The target was pyridoxamine 5'-phosphate oxidase: MSGDLRDVLRALPGFPPSLPELSVEEAPEDPTVLFRRWLNDAIAEGSRQPHAFDLLTLRPDGAPVGRVLIVKEIDGRGVHFSTHESSRKGAHLAANPVASMLFFWRESGRSVRLTGTVDSLSDEESARDWEQRPNYDGAPNPDWRLYALAPTEAEFMQAREDRRHVRVEYLLGADGWSRGHVTTPAG

The starting binder was a nanobody, numbered sequentially along its chain: QVQLVESGGGLVQAGGSLRLSCAASGFTYSLNAMAWFRRAPGKEREFVAAIRVGAGLPFYTDSVKGRFTISRDHAKNTVSLQMNSLRPEDTAVYYCAAQERNSSVSNEEKYDYWGQGTRVTVSA

Here is the predicted structure of the unmutated complex.
């Protein structure tokens, strides 16, 4: 417990020396295509918990709160996750159905932020998700809820060895997804 | 079989209100957007409003902003257009349209499915 925590932190290993690339020009028009690609890459690389993410919600007082959940599926309704409806995060979503998902894949130096609208999915789908859990004991749980986040914004970041990290932002507008290289600090 | 059914058209005095509805059925996957277009007598069909169904994100042509509100009922797979402060210039046949793939919401050529239309007449 020395007072040199700063020195310890500065000495920690960084990203691996060989990092993948992100071409802004070659990035797909639809961010869900890029998200699926990066998730599949993380799986293929053997990342632990590559489907884990931080779900950011707002408390009634406006304070942001995060917690780690896992992706259950991706389809036309968006990125799925589950939790108890009566939980604090369930109450936050009921009061304000806007959230962000933040993914961080250390092995590839990649992060993704998906921001959008959260809808609850059907009772039948929620019950099926409950039954498919590894620890399912045969008892139903009507408080378990499957949700889908439908992105309206996304940010993809690729770290580089030269520390000139590449960021691609997506915004959903009237003409579909627009994308661009971020020329200002990420945020 | 994919089907879009409009309802809610009719005759109304200037300054009045109408609510149009469009029910979508026969889709096996999520739609990207639903929209309202209109054709006034002697004019080309023009964009009025659209909503990206997943996020509930609405878009409007300039002449209706502040007067019309598009909304979705996700459970019923319906889209509504609340039209307030109606003007004689709003007289038209209003068409519901649906788009499967992510594309421009205001370009009628990007819509795959169309309703038969509902007439709205705004009298002076």
């Amino acid at each position: 417990m020395s007072g040199d925590l700063r020195d310890v932190l500065r000495a920690l290993p960084g990203f691996p020396p060989s990092l993948p690339e992100l071409s802004v020009e070659e990035a797909p028009e639809d961010p869900t295509v890029l998200f699926r690609r990066w998730l599949n890459d993380a799986i293929a690389e053997g990342s632990r918990q590559p489907h884990a993410f931080d779900l950011l919600t707002l408390r009634p007082d406006g304070a942001p709160v995060g917690r780690v959940l896992i992706v259950k599926e991706i389809d036309g309704r968006g990125v799925h996750f589950s939790t108890h409806e009566s939980s604090r995060k369930g109450a936050h979503l009921a009061a304000n159905p806007v959230a962000s998902m933040l993914f961080f894949w250390r092995e590839s130096g990649r992060s993704v932020r998906l921001t959008g609208t959260v809808d609850s999915l059907s009772d039948e789908e929620s019950a099926r998700d409950w039954e498919q859990r590894p620890n399912y004991d045969g008892a139903p749980n009507p408080d378990w809820r499957l949700y889908a986040l439908a992105p309206t914004e996304a940010e993809f970041m690729q770290a580089r060895e030269d520390r000139r990290h590449v960021r691609v932002e997506y915004l959903l507008g009237a003409d579909g997804w627009s994308r661009g290289h971020v020329t200002t600090p990420a945020g | 079989q994919v089907q879009l059914v409009e309802s809610g058209g009719g005759l109304v005095q200037a300054g009045g209100s109408l609510r149009l509805s469009c029910a979508a059925s026969g889709f096996t996957y999520s739609l990207n957007a639903m929209a309202w277009f209109r054709r006034a007598p002697g004019k080309e069909r023009e964009f009025v409003a659209a909503i990206r169904v997943g996020a509930g994100l609405p878009f409007y042509t300039d002449s209706v902003k502040g007067r019309f509100t598009i909304s979705r009922d996700h459970a019923k797979n319906t889209v509504s257009l609340q039209m307030n402060s109606l003007r004689p210039e709003d007289t038209a046949v209003y068409y519901c349209a649906a788009q499967e793939r992510n594309s421009s919401v205001s370009n009628e050529e990007k819509y795959d499915y169309w309703g038969q239309g509902t007439r709205v007449t705004v009298s002076a």

Every structure and binding effect described here was computed rather than measured.

In round 1, the binder was changed from S to N at position 104, and the predicted outcome was a decline in binding. S104, in CDR3, had formed a hydrogen bond with target D175. The variant could not be placed reliably on the target, but the longer amide may have fitted less well than the small hydroxyl. The starting design remained the running best.

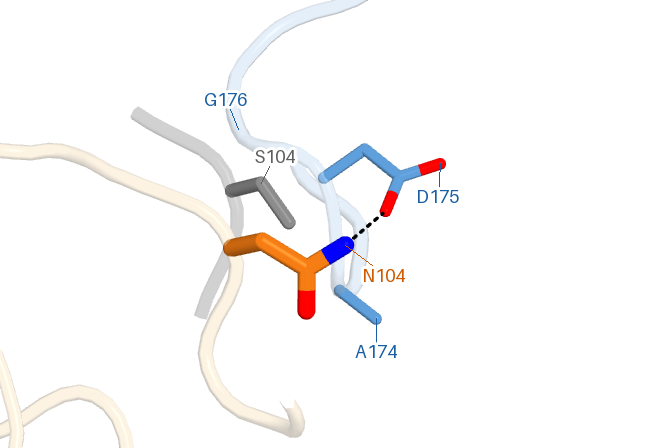
S to N at position 104 beside target A174, D175 and G176, with the old side chain in gray, the new in orange and target residues in blue. Each close-up shows one of several predicted models, with close polar atoms joined by dashes; the text follows the consensus of the predictions, so the two can differ.

The round 2 variant, F to L at position 59, was predicted to bind worse. F59, in CDR2, had rested against target G173 and A174, whereas the leucine variant had no dependable binding geometry. A flat ring probably covered these small loop residues better than a branched side chain, and F59 was kept.

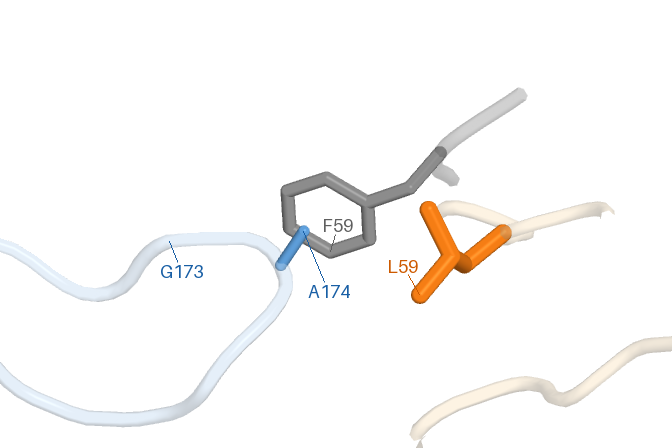
F to L at position 59, with target G173 and A174.

In round 3, G to A at position 54 rendered the binder far more potent in predicted binding. The CDR2 glycine had only grazed target D119 and A150, while alanine packed against target R77. The added methyl group likely supplied close nonpolar contact and may also have stiffened the loop. This variant became the running best.

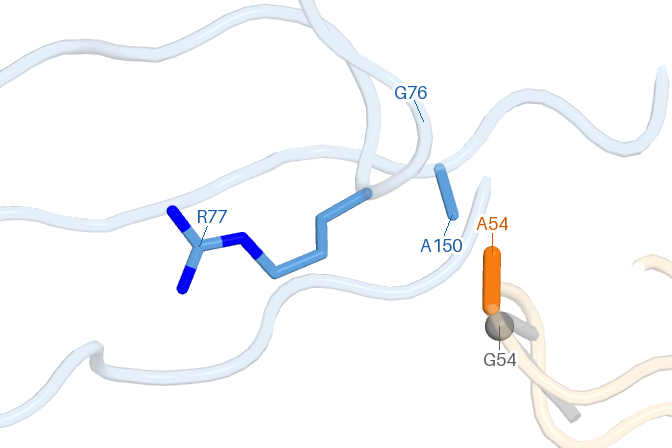
G to A at position 54, with target G76, R77 and A150.

Round 4 combined E to A at position 100 with N to P at position 102, and the outcome was a large predicted loss of binding. In CDR3, E100 had made no lasting target contact, and N102 had only brushed target L172, G176 and W177. The variant's placement was uncertain. Proline may have distorted the loop, but the two effects could not be separated, and both edits were dropped.

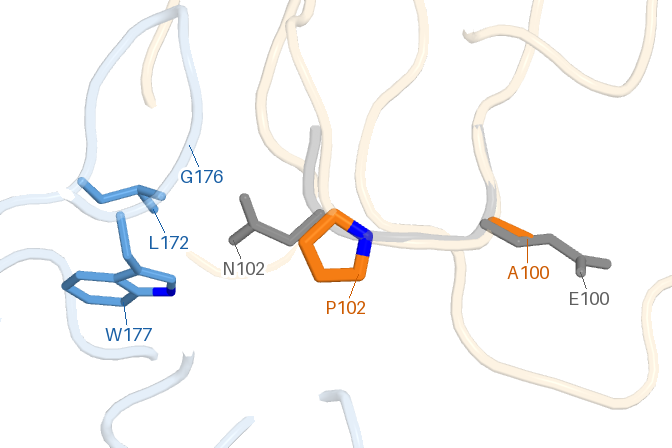
E to A at position 100 and N to P at position 102, overlaid on the earlier pose with target L172, G176 and W177.

With V to L at position 105, the round 5 variant was expected to bind far less avidly than the running best. V105, in CDR3, had packed against target A174 and shared a backbone hydrogen bond with it. No reliable complex emerged with leucine, whose extra length may have prevented that close approach. V105 was retained.

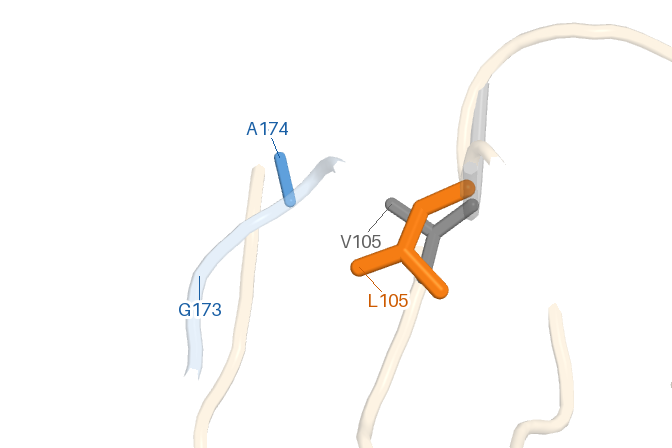
V to L at position 105, overlaid on the earlier pose with target G173 and A174.

Round 6 changed Y to S at position 29, with essentially no change in predicted binding. Y29, in CDR1, had leaned on target R77, and serine made no persistent contact. The ring's packing therefore appeared dispensable in this design. The running best kept Y29.

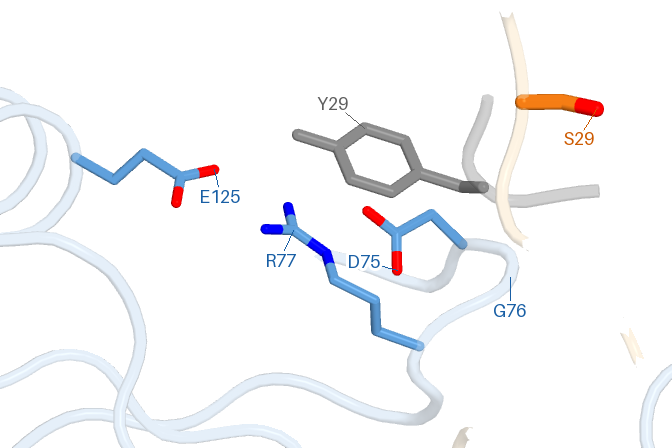
Y to S at position 29, with target D75, G76, R77 and E125.

The round 7 variant, S to L at position 103, was predicted to bind about as well as the running best. Both CDR3 residues merely skimmed target A174, D175 and G176, so the added hydrophobic bulk apparently found nothing to fill. The edit was not carried forward.

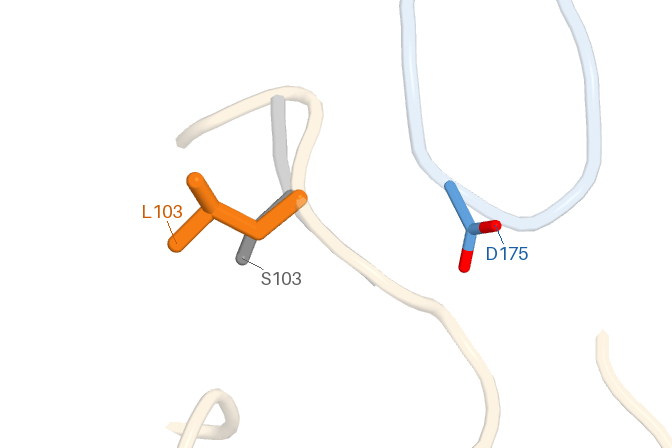
S to L at position 103, with target D175.

In round 8, L to G at position 57 and V to T at position 105 rendered predicted binding far weaker. Binder L57, in CDR2, had packed against target L172, and binder V105 against target A174. The variant lacked a credible pose. Glycine removed a hydrophobic side chain and threonine put a hydroxyl in place of a methyl, so either could have been responsible. Neither was kept.

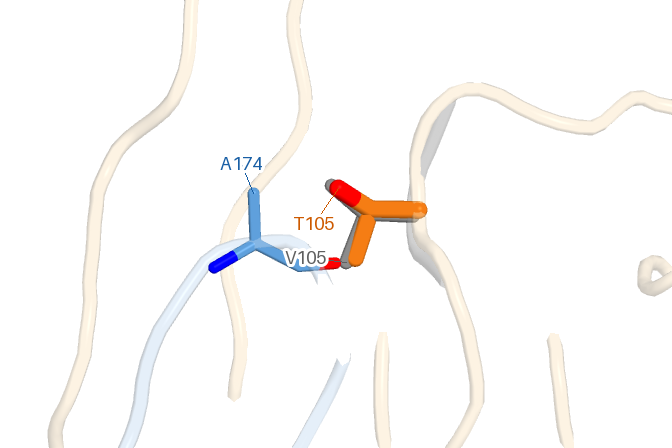
V to T at position 105, overlaid on the earlier pose with target A174.

The outcome of round 9, F to R at position 59, was a large loss of computed binding. The binder's ring had covered target G173 and A174, and the arginine variant could not be positioned with confidence. Together with round 2, this suggested that the patch suited an aromatic face better than either a branched or a flexible, charged side chain. F59 stayed.

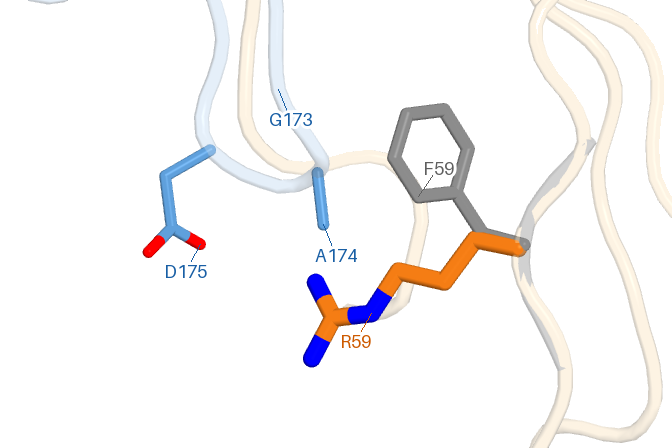
F to R at position 59, overlaid on the earlier pose with target G173, A174 and D175.

The round 10 variant, R to Y at position 52, was expected to bind more avidly than the running best. R52, in CDR2, had packed against target L172 and hydrogen-bonded to the backbone of target G173 and A174. Tyrosine kept the L172 and G173 contacts and bonded to the G176 backbone in place of A174. Binder N102 also settled against target G176 and W177, forming a hydrogen bond with the W177 backbone. A rigid ring tipped with a hydroxyl may have seated this target loop better against CDR3. Y52 joined A54 in the running best.

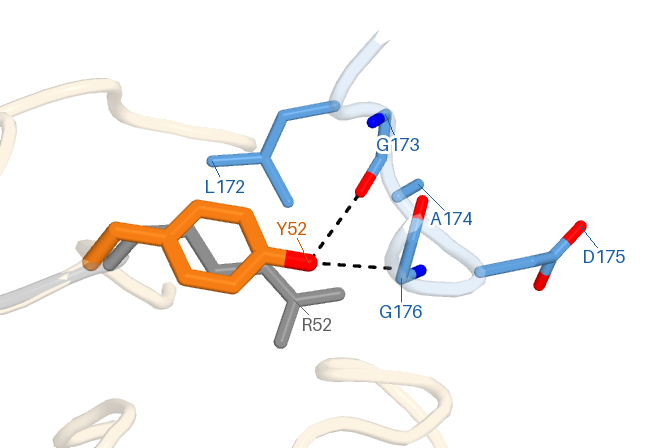
R to Y at position 52, with target L172 through G176.

In round 11, the binder was changed from Y to F at position 29, and predicted binding stayed about the same. Binder Y29 had no stable target contact in the running best at this stage, and phenylalanine only grazed target G76. As in round 6, the position appeared tolerant. The edit was set aside.

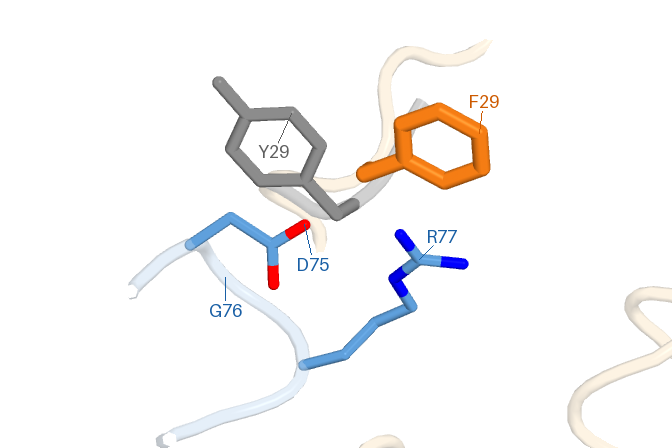
Y to F at position 29, with target D75, G76 and R77.

The round 12 variant, with A to G at position 54 and N to V at position 102, was predicted to bind worse. Glycine gave up the packing against target R77 and made only glancing contact with target T117, D119 and A150. Valine still lay against target G176 and W177 but lacked the hydrogen bond to the W177 backbone. Round 3 pointed to the missing methyl group as a likely cost, while the valine's own effect was unresolved. The running best was unchanged.

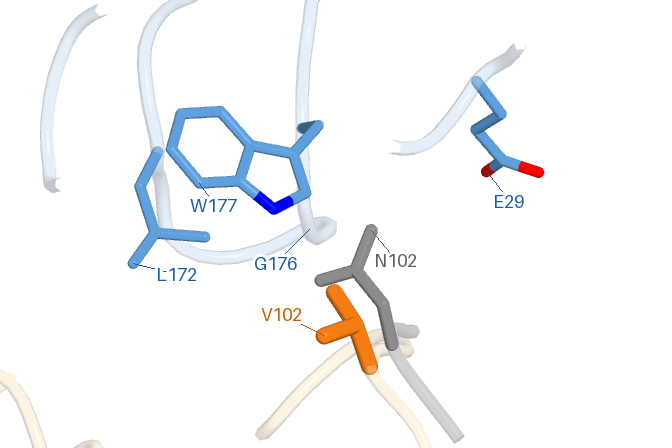
N to V at position 102, with target E29, L172, G176 and W177.

In round 13, N to T at position 32 and N to F at position 102 rendered the binder more potent in predicted binding. Neither residue at position 32, in CDR1, engaged the target steadily. F102 lost the asparagine's hydrogen bond but packed against target D30, L172 and W177, a largely hydrophobic patch that plausibly suited a ring. Binder Y29 also gained a hydrogen bond to target R77, and the backbone of binder S103 gained one to that of target G176. The contacts pointed to F102, although this round did not isolate it. Both edits entered the running best.

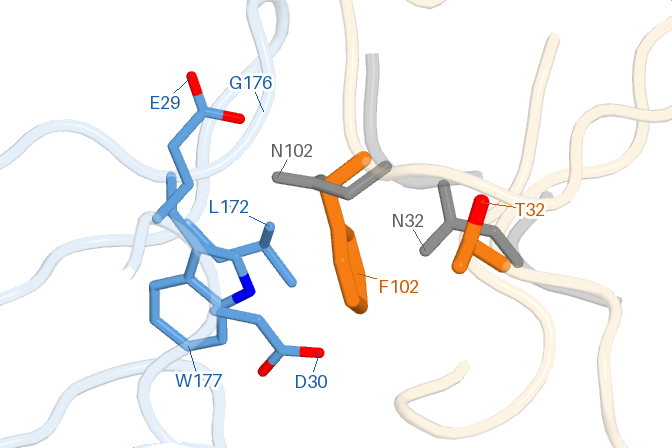
N to T at position 32 and N to F at position 102, with target E29, D30, L172, G176 and W177.

Round 14 paired A to I at position 54 with A to W at position 55, and the outcome was a large predicted loss of binding. Binder A54 had packed against target R77, and the backbone of binder A55 had hydrogen-bonded to target T117. No trustworthy pose was obtained. This part of CDR2 probably lay too close to the target for one or both larger side chains, and both alanines were kept.

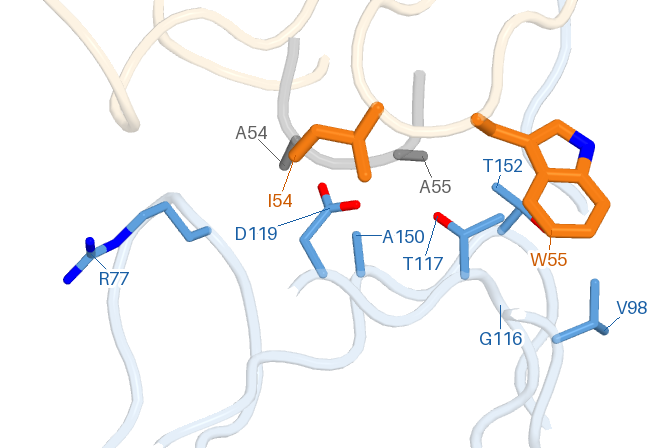
A to I at position 54 and A to W at position 55, with target residues including R77, T117, D119 and A150.

With Y to L at position 52, the round 15 variant was expected to bind far less avidly than the running best. Binder Y52 had combined packing against target L172 with hydrogen bonds to the backbone of target G173 and G176. The variant's contacts could not be established, but a leucine side chain could form no such bonds, which may explain the loss. Y52 was retained.

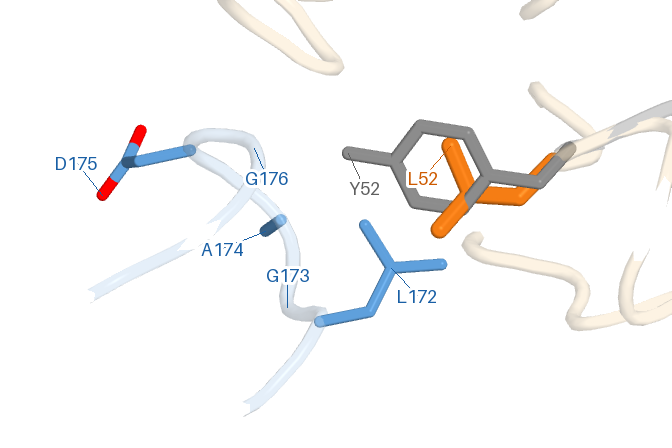
Y to L at position 52, overlaid on the earlier pose with target L172 through G176.

Round 16 changed F to Q at position 102, and the predicted outcome was a steep decline in binding. Glutamine packed only against target G176, leaving the patch formed by target D30, L172 and W177. Binder Y29 lost its packing against target G76 and its hydrogen bond to target R77, and binder S103 lost its backbone bond to target G176. A new hydrogen bond from binder H74 to target D119, and packing of binder S104 against target D175, did not compensate. The ring appeared to support contacts well beyond its own, and it was kept.

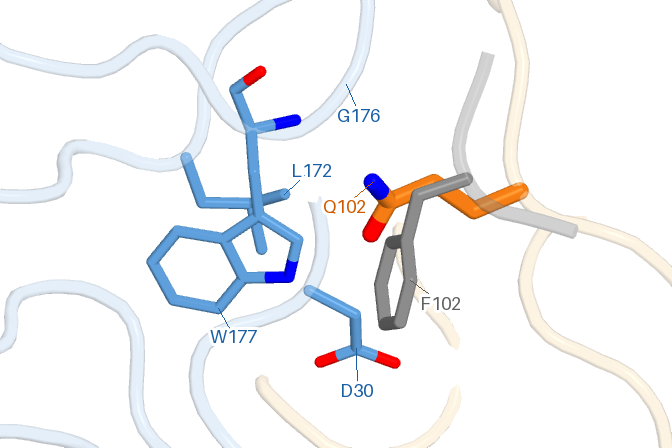
F to Q at position 102, with target D30, L172, G176 and W177.

The round 17 variant, with A to T at position 55 and S to H at position 104, was predicted to bind far worse. The backbone of binder A55 had hydrogen-bonded to target T117, and binder S104 to target D175. The variant's position on the target was unresolved. Crowding at either site was plausible and consistent with rounds 1 and 14, but neither edit could be singled out. Both were dropped.

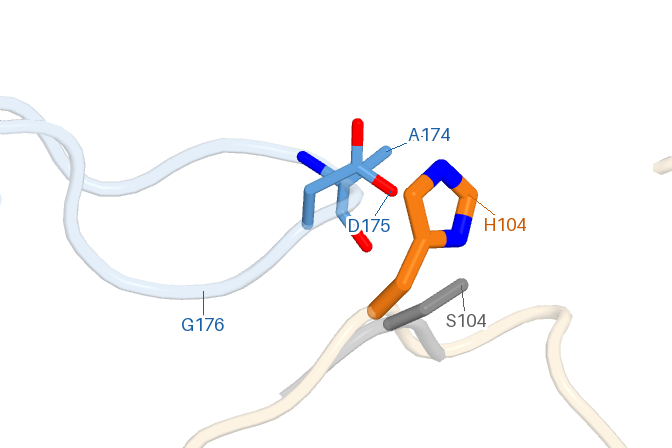
S to H at position 104, overlaid on the earlier pose with target A174, D175 and G176.

In round 18, Y to Q at position 52 rendered predicted binding far weaker. The binder's tyrosine had engaged target L172, G173 and G176, and no dependable complex was modelled with glutamine. Hydrogen-bonding ability alone thus seemed insufficient. Across the residues tried here, the site appeared to need both reach and a polar tip, which tyrosine and, less effectively, arginine offered. Y52 stayed.

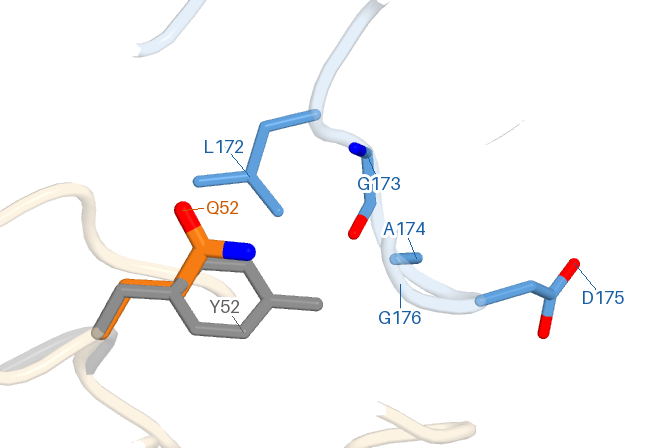
Y to Q at position 52, overlaid on the earlier pose with target L172 through G176.

The best design overall came from round 13 and was predicted to bind far better than the start, with a confidently modelled interface. It carried N to T at position 32, R to Y at position 52, G to A at position 54 and N to F at position 102.

Its sequence was: QVQLVESGGGLVQAGGSLRLSCAASGFTYSLTAMAWFRRAPGKEREFVAAIYVAAGLPFYTDSVKGRFTISRDHAKNTVSLQMNSLRPEDTAVYYCAAQERFSSVSNEEKYDYWGQGTRVTVSA

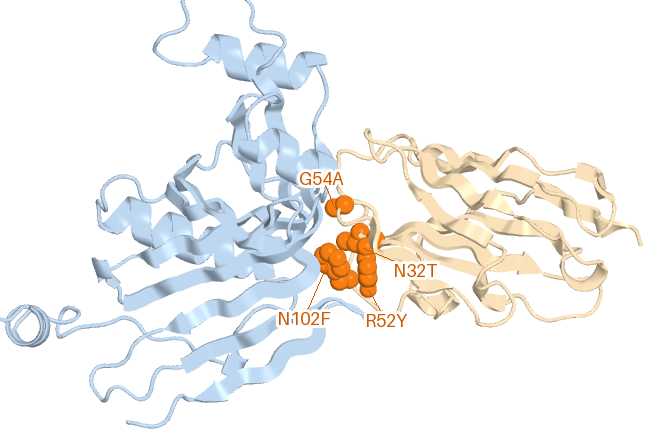
The whole final complex, with the target in pale blue, the binder in pale orange and the side chains that differ from the start as orange spheres.

The predictions favored a binder that gripped the target segment from L172 to W177 through aromatic packing and hydrogen bonds to its backbone. They preferred tyrosine at binder position 52, reaching target L172, G173 and G176, along with phenylalanine at 59 over target G173 and A174, and phenylalanine at 102 against target D30, L172 and W177. Compact residues were favored alongside these, with serine at 104 bonding to target D175 and valine at 105 fitting against target A174. Binder L57 added hydrophobic contact with target L172, although it was never edited alone.

At the neighboring patch, the predictions favored alanine at binder position 54 against target R77. The best design also kept binder A55 close to target T117, and its framework residues R72 and K76, neither of which was varied, formed salt bridges with target D119. Binder positions 29 and 103 tolerated the edits tried, though only before their hydrogen bonds had formed were they tested. The predictions disfavored replacing the rings at 52, 59 and 102 with the nonaromatic residues tried, leaving glycine at 54, and enlarging 104 or 105. On the weaker evidence of paired edits, they also disfavored bulk at 54 and 55, glycine at 57 and proline at 102.